# Fitting a nanobody to a charged surface on a DUF4258 protein

A surface that mixes acids, bases and histidines with a few hydrophobic side chains poses an awkward problem. A binder has to cover the greasy parts while leaving each polar group either a partner or access to water. The site here, spread over loops, strands and a helix of a bacterial DUF4258 domain-containing protein, was such a surface.

Target: MHSHRFDRPIRITAHARNRMIERGIDEILLQDLIETGEVRHKDDRRLWIAKCYPQRNDNLVCAAAALESALVIKTLMHHFSWEKKP

Starting nanobody: QVQLQESGGGLVQPGGSLRLSCAASGSTSGITMMGWYRQVPGKERELVATIYRNGKTIFADSARGRFTISRGNAKNTVYLQMNNLKPEDTAVYYCWSDTYRGRYTSTWGQGTQVTVSS

This is the structural model for those sequences.
């Protein structure tokens, strides 16, 4: 997996893969989220990427990620709200 | 800081064409992508098209085959060529850009109305 938006490989942690399974998030949806979602930083290296998927009932879908030599996906959240920042 | 200004919206008949422009100003050297979202009142914004720094483009299914996205030579202007327009393309179209200056920041324009009707 590669991100054109962040110009680096995407690496998914074991924890994030477990969350993907639990929440019905496949790699196609994750790729779309990364490339087109709204980005907000926690600090210089950590960020959230969130997007609404109208066909889902658990919006927003959000990835928590770290900027390293890869974009490291640390976890996936659902029912995410920017007003209730994790 | 980057500011985005859309232009080229308007009223067009079904089957017609329209070209939207978005000009970025300010600290434009950090722009990593530009693109277009659209919004119908009462609905969420939806992606239309994006062009990244490396030239890769992404289109929504509804736009694929009818719309083209391109950059100006200086890479601070993006164009959306919309062909074979349909009433369901009626929306406010927003320019959207990422900028990287130690952090990724997304910026939105003010929007331009596109209306497809006779």
């Amino acid at each position: 997996m590669h991100s054109h938006r962040f110009d680096r490989p995407i690496r998914i942690t074991a924890h994030a893969r477990n969350r993907m399974i639990e929440r019905g998030i496949d790699e196609i949806l994750l790729q779309d989220l990364i490339e087109t979602g709204e980005v907000r930083h926690k600090d210089d290296r950590r960020l959230w990427i969130a997007k609404c998927y109208p066909q889902r009932n658990d919006n927003l879908v959000c990835a928590a990620a770290a900027l390293e030599s890869a974009l490291v996906i640390k976890t996936l959240m659902h029912h995410f709200s920017w007003e209730k920042k994790p | 800081q980057v500011q985005l200004q859309e232009s080229g919206g308007g009223l067009v008949q079904p089957g017609g064409s329209l070209r939207l422009s978005c000009a970025a100003s300010g600290s434009t050297s950090g722009i990593t992508m530009m693109g277009w979202y659209r919004q119908v009142p009462g609905k969420e914004r939806e992606l239309v098209a994006t062009i990244y720094r490396n030239g890769k483009t992404i289109f929504a299914d509804s736009a694929r085959g009818r719309f083209t996205i391109s950059r100006g030579n200086a890479k601070n202007t993006v164009y959306l060529q919309m062909n074979n327009l349909k009433p369901e393309d009626t929306a406010v179209y927003y320019c959207w850009s990422d900028t990287y200056r130690g952090r990724y920041t997304s910026t939105w324009g003010q929007g331009t109305q596109v209306t497809v009707s006779s």

All structures and outcomes were computed, with each effect resting on a model's assessment of the interface and none on a measurement. Residues are numbered sequentially along each chain, without an antibody numbering scheme.

In the starting model, the nanobody's CDR2 loop lay against the target's His4, Arg5 and Glu35, and its framework met the target's Thr36. CDR3 reached across the target's Arg5, Phe6, His41 and Asp44. Each variant was built from, and compared with, the best design so far, called the incumbent.

## G102E

G102E neither helped nor hurt predicted binding, so the starting design remained the incumbent. The CDR3 glycine had only grazed the target's Asp44. Glutamate put a second negative charge near that acid, and the binder's Tyr52 lost its hydrogen bond to the backbone of the target's Glu35, yet neither carried an evident cost.

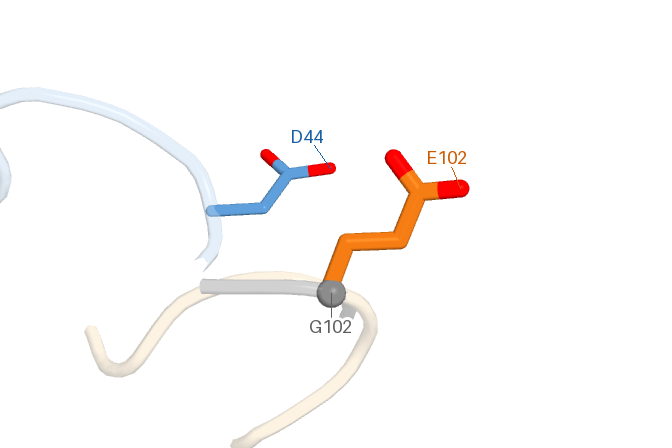
G102E beside the target's Asp44, with the old side chain in gray, the new one in orange and target residues in blue. Each close-up shows one of several predicted models, with close polar atoms joined by dashes; some don't hold up in repeat predictions, and the text doesn't count them.

## R103H

For R103H, the prediction was strongly unfavorable. This CDR3 arginine had rested against the target's His41, Asp43 and Asp44, forming a salt bridge with Asp44. With histidine, the model could not place the binder reliably. Shorter and mostly uncharged, histidine was probably a poor match for the acidic loop.

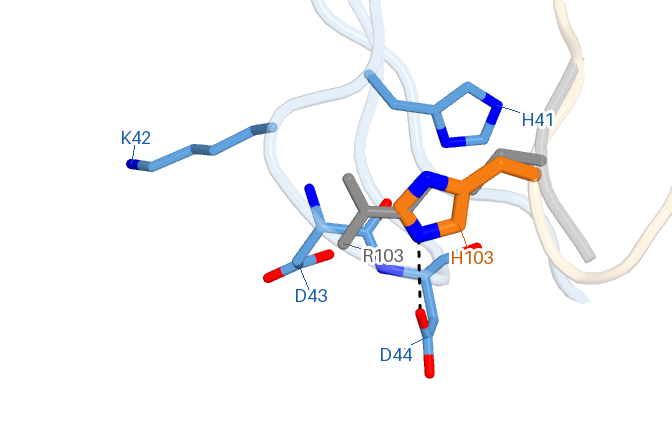
R103H near the target's His41, Lys42, Asp43 and Asp44.

## Y104W

The Y104W variant's predicted engagement with the target faded sharply. The CDR3 tyrosine had nestled against the target's Phe6, His41 and Leu67, with its backbone hydrogen-bonded to His41. Tryptophan left the binding position uncertain, suggesting that the larger ring system did not fit this niche.

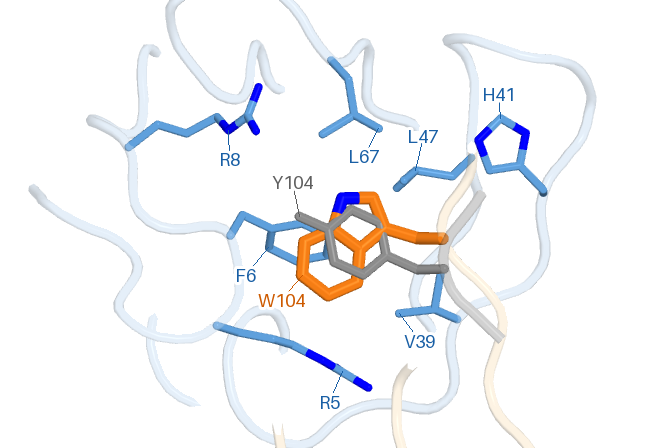
Y104W among target residues including Phe6, His41 and Leu67.

## S106Y

S106Y hurt predicted binding badly. The small CDR3 serine had just brushed the target's Arg5 and Val39, and tyrosine gave no dependable complex. A residue with little contact may still have little room to grow.

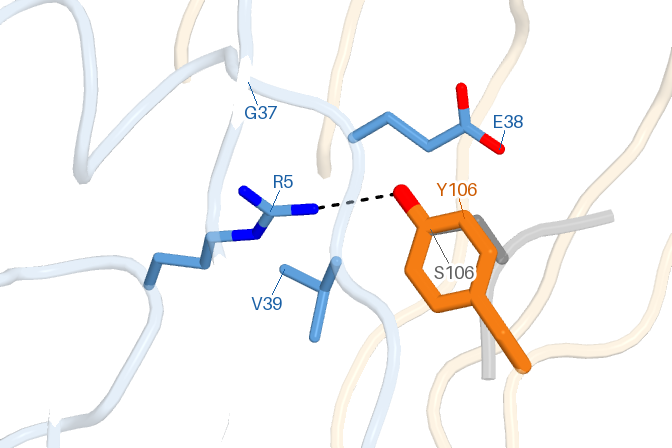
S106Y near the target's Arg5, Gly37, Glu38 and Val39.

## D98E/Y104F/S106N

D98E/Y104F/S106N came out as highly unfavorable in the model. In CDR3, it lengthened the acid that had paired with the target's Arg5, removed the hydroxyl from Tyr104 and enlarged Ser106. No convincing arrangement emerged, and the three changes could not be judged separately.

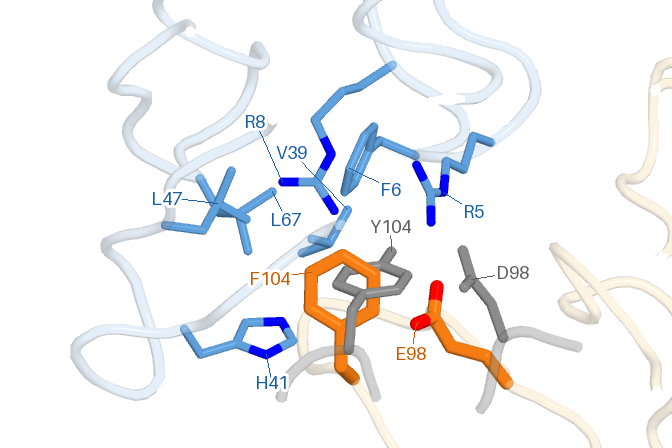
Y104F and D98E with target residues including Arg5, Phe6 and His41.

## W96L/D98N/Y104F

With W96L/D98N/Y104F, expected engagement fell steeply. The binder's Trp96, also in CDR3, had leaned on the target's Arg5 and Thr36. This variant shrank that side chain, neutralized the acid facing Arg5 and removed the tyrosine hydroxyl. The model settled on no reliable complex, and any of these changes could have contributed.

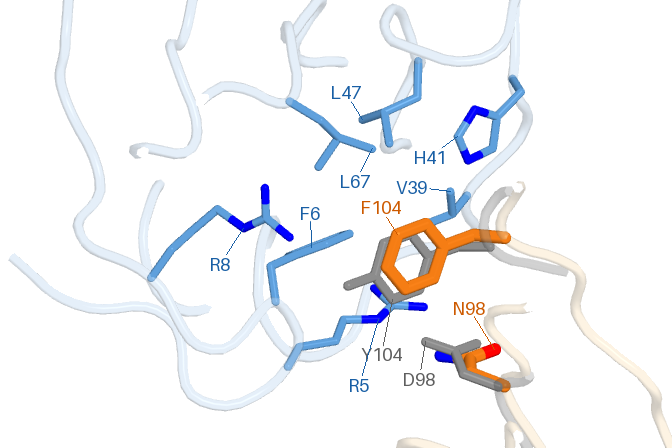
Y104F and D98N, laid onto the earlier design's pose, near the target's Arg5, Phe6 and His41.

## Y52N/W96E/D98Q

Y52N/W96E/D98Q hurt predicted binding. All three original side chains had met the target's Arg5, and without them the nanobody docked differently. Its Asn52 found no lasting partner, its Glu96 formed a salt bridge with the target's Arg11, and its Gln98 hydrogen-bonded to the target's Arg17 and Ile12 backbone. These new polar contacts apparently did not make up for the original arrangement.

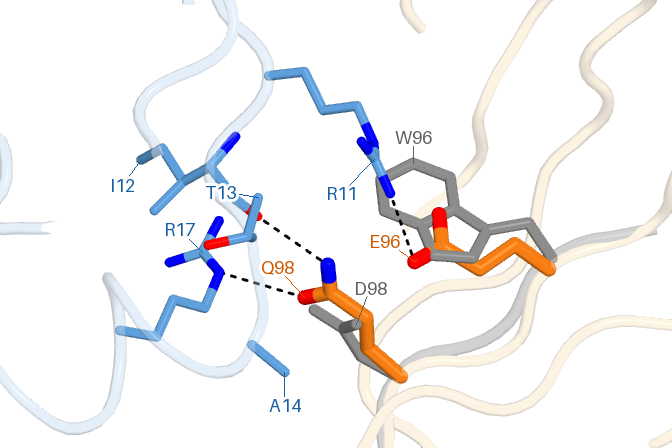
D98Q and W96E near the target's Arg11, Ile12 and Arg17, with the old binder laid onto the new pose.

## Y104K

The computed effect of Y104K was severely unfavorable, with no trustworthy placement of the binder. Lysine offered a flexible, charged chain where a flat ring had met the target's Phe6, His41 and Leu67. Together with the tryptophan result, this suggested a niche selective for both shape and chemistry.

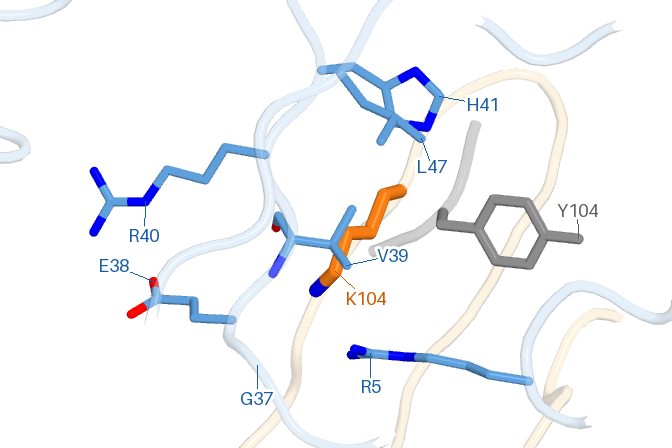
Y104K, laid onto the earlier design's pose, near target residues including Val39, His41 and Leu47.

## S106R

The S106R variant's modelled engagement dropped a long way, and its docking was unresolved. Arginine brought bulk and positive charge to a spot beside the target's Arg5 and Val39. Repulsion was possible, but crowding would also account for the result with uncharged tyrosine.

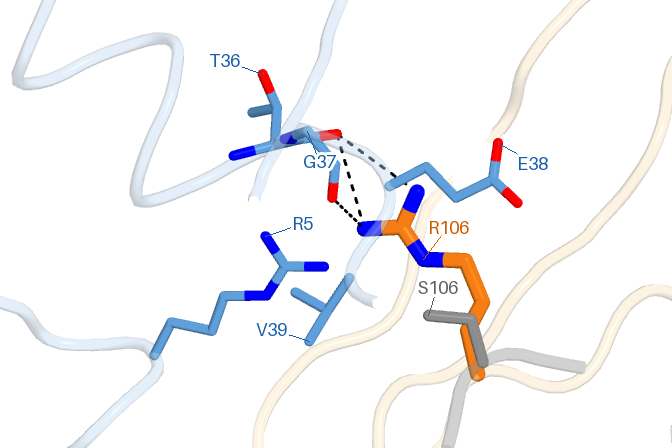
S106R near target residues including Arg5, Glu38 and Val39.

## G102D

G102D left predicted binding about where it was. Like the glycine it replaced, aspartate only skimmed the target's Asp44. The position evidently tolerated either acid without profiting from it.

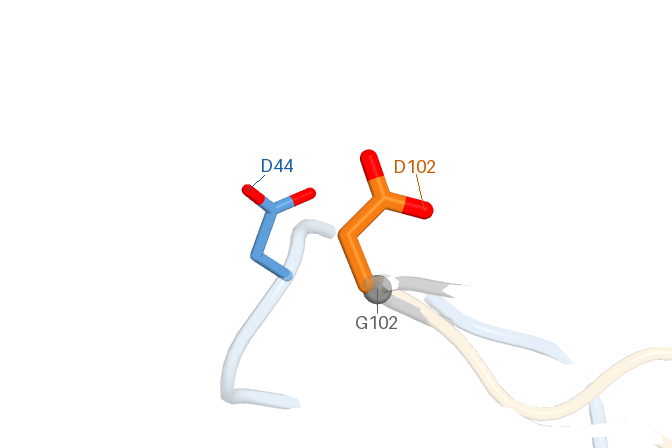
G102D beside the target's Asp44.

## K56Q

K56Q had no appreciable computed effect. This CDR2 side chain lay against the target's His4 as either lysine or glutamine, so the contact did not seem to need a positive charge. The hydrogen bond from the binder's Tyr52 to the target's Glu35 backbone again disappeared without an obvious penalty.

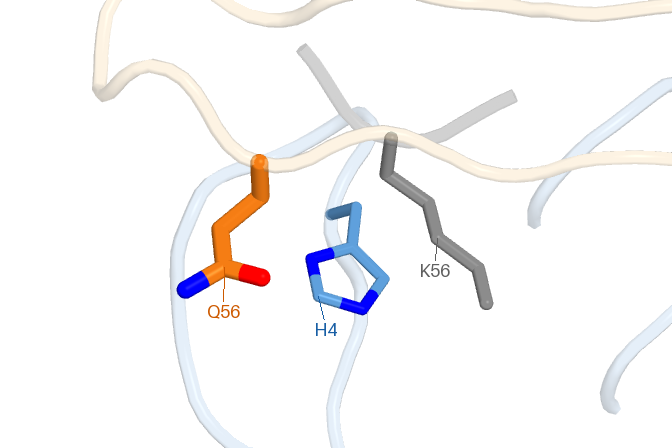
K56Q beside the target's His4.

## S106N

With S106N alone, predicted engagement weakened. Asparagine gained a hydrogen bond to the backbone of the target's Val39, which serine had hardly reached, so the contacts did not explain the decline. The result did fit a preference for small size, since asparagine cost less than the bulkier tyrosine or arginine.

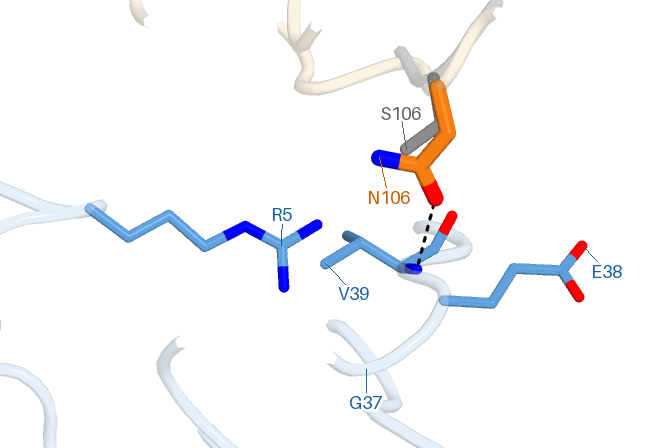
S106N near the target's Arg5, Gly37, Glu38 and Val39.

## W96F/R103K/Y104W

W96F/R103K/Y104W greatly hurt predicted binding and yielded no well-defined complex. Each change kept its chemical class but reshaped a contact, with the target's Arg5, Asp44 and Phe6 respectively. Y104W had been very damaging alone, so little could be learned about the other two.

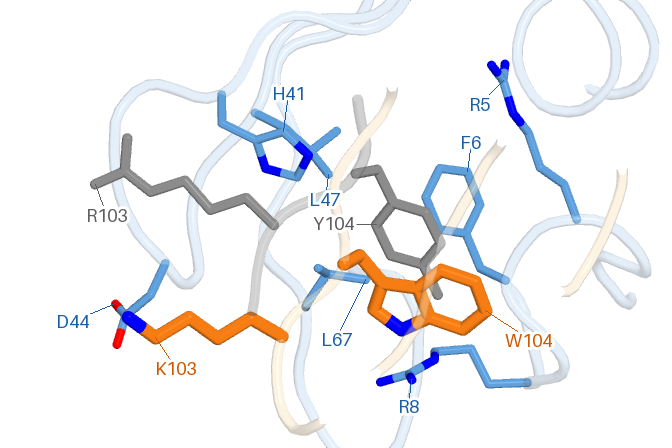
Y104W and R103K with target residues including Phe6, His41 and Asp44.

## Y52W

Y52W was unfavorable in the prediction. The CDR2 tyrosine had pressed against the target's His4 and Arg5 and hydrogen-bonded to the Glu35 backbone, whereas tryptophan made only glancing contact with all three. The binder's Lys56 gained a hydrogen bond to the target's His4, while its Tyr104 lost packing against the target's His41. Poorer ring fit was the likelier cause, since other variants had shed the Glu35 bond harmlessly.

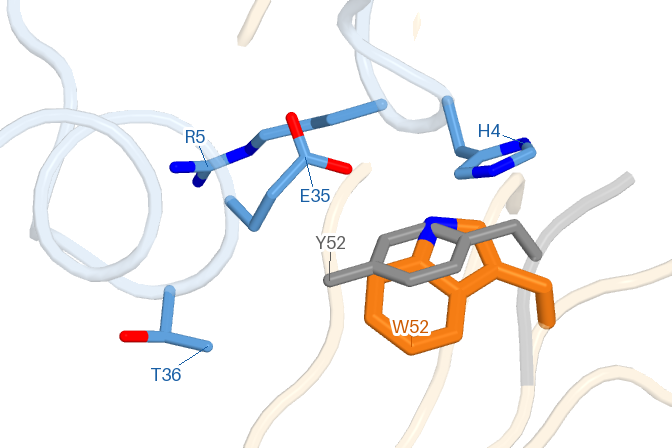
Y52W near the target's His4, Arg5, Glu35 and Thr36.

## G102R

The G102R variant's predicted engagement strengthened, and it became the incumbent. Where glycine had scarcely reached the target's Asp44, arginine lay against it and formed a salt bridge. That pairing, which neither acid could offer, plausibly explained the gain. The improvement came even though the binder's Tyr52 lost its bond to the target's Glu35, and its Trp96 and Tyr104 lost packing against the target's Thr36 and His41, respectively.

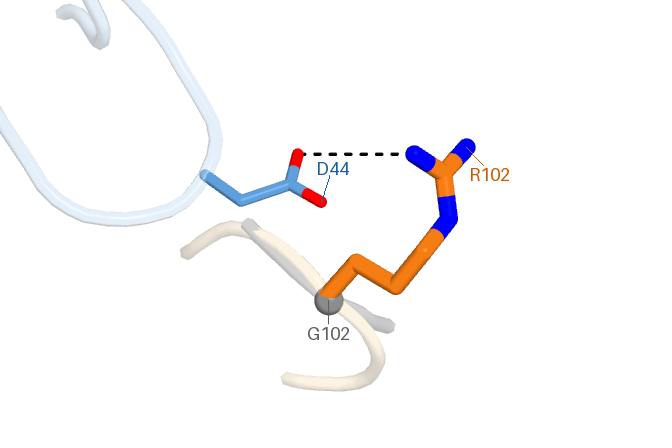
G102R beside the target's Asp44.

## I58N

I58N helped predicted binding and was carried forward alongside G102R. In the incumbent, this CDR2 isoleucine had rested on the target's His4, while asparagine kept no consistent contact with the target. The contacts offered no explanation for the improvement.

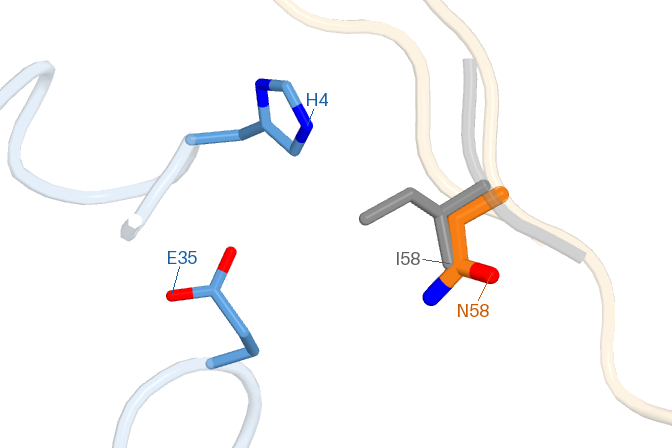
I58N near the target's His4 and Glu35.

## N54D/N58I/D98E

N54D/N58I/D98E was favorable in the model and became the incumbent. In CDR2, Asn54 had by now lost steady contact, but aspartate there sat against the target's His4 and hydrogen-bonded to it. The binder's restored Ile58 just grazed the target's Thr36, and its Glu98 kept the salt bridge to the target's Arg5.

Elsewhere, the binder's Tyr52 regained its bond to the target's Glu35 backbone. Its Tyr104 packed against the target's His41 again but lost a hydrogen bond to the Phe6 backbone. The binder's Trp96 and framework Glu44 also lost packing against the target's Arg5 and Cys52, respectively. The His4 contact may have helped, but no single change could be credited.

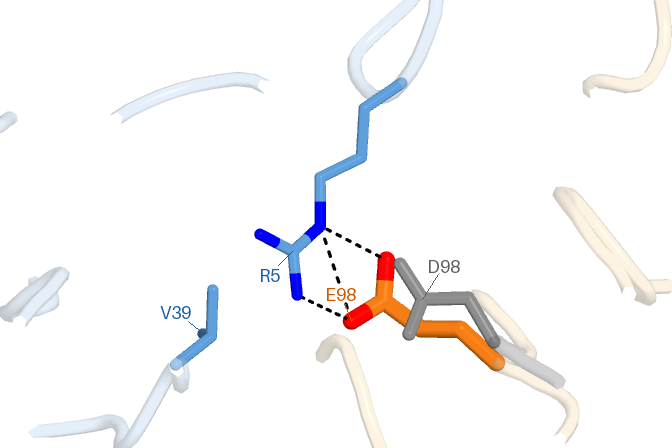
D98E near the target's Arg5 and Val39.

## The resulting nanobody

The best design overall differed from the start by N54D/D98E/G102R. Its predicted binding was far better, and the model was confident in its interface.

Final sequence: QVQLQESGGGLVQPGGSLRLSCAASGSTSGITMMGWYRQVPGKERELVATIYRDGKTIFADSARGRFTISRGNAKNTVYLQMNNLKPEDTAVYYCWSETYRRRYTSTWGQGTQVTVSS

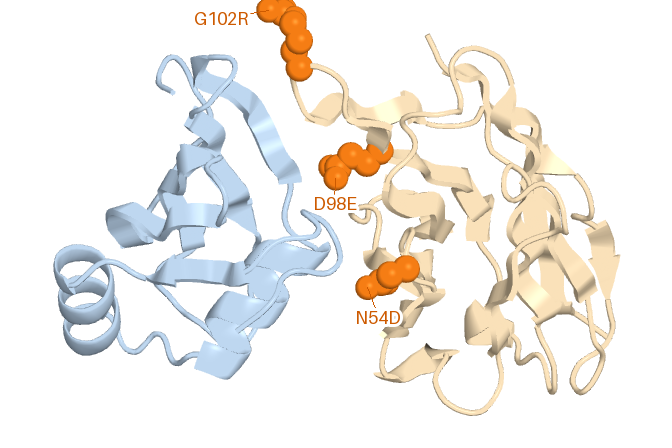
The final complex, with the target in pale blue, the binder in pale orange and side chains that differ from the start as orange spheres.

## What this target wants

The predictions favored positive charge facing the target's Asp44, supplied by arginines at binder positions 102 and 103. Beside them, they favored tyrosine at 104, set against the target's Phe6, His41 and Leu67 and, in the final model, hydrogen-bonded to its Arg8.

Around the target's His4 and Arg5, the favored design used tyrosine at binder position 52, a hydrogen-bonding aspartate at 54 and an acid at 98, although the changes at 54 and 98 were never tested alone. The binder's Met33 and Leu47 added packing against the target's Arg5 and Thr36, respectively. Position 56 accepted lysine or glutamine, and 58 showed no settled preference.

The predictions disfavored tryptophan at binder position 52, histidine at 103, tryptophan or lysine at 104, and every larger replacement tried for Ser106. They favored keeping the fitted tyrosines and that small serine, and adding complementary charge where the binder had only just reached the target.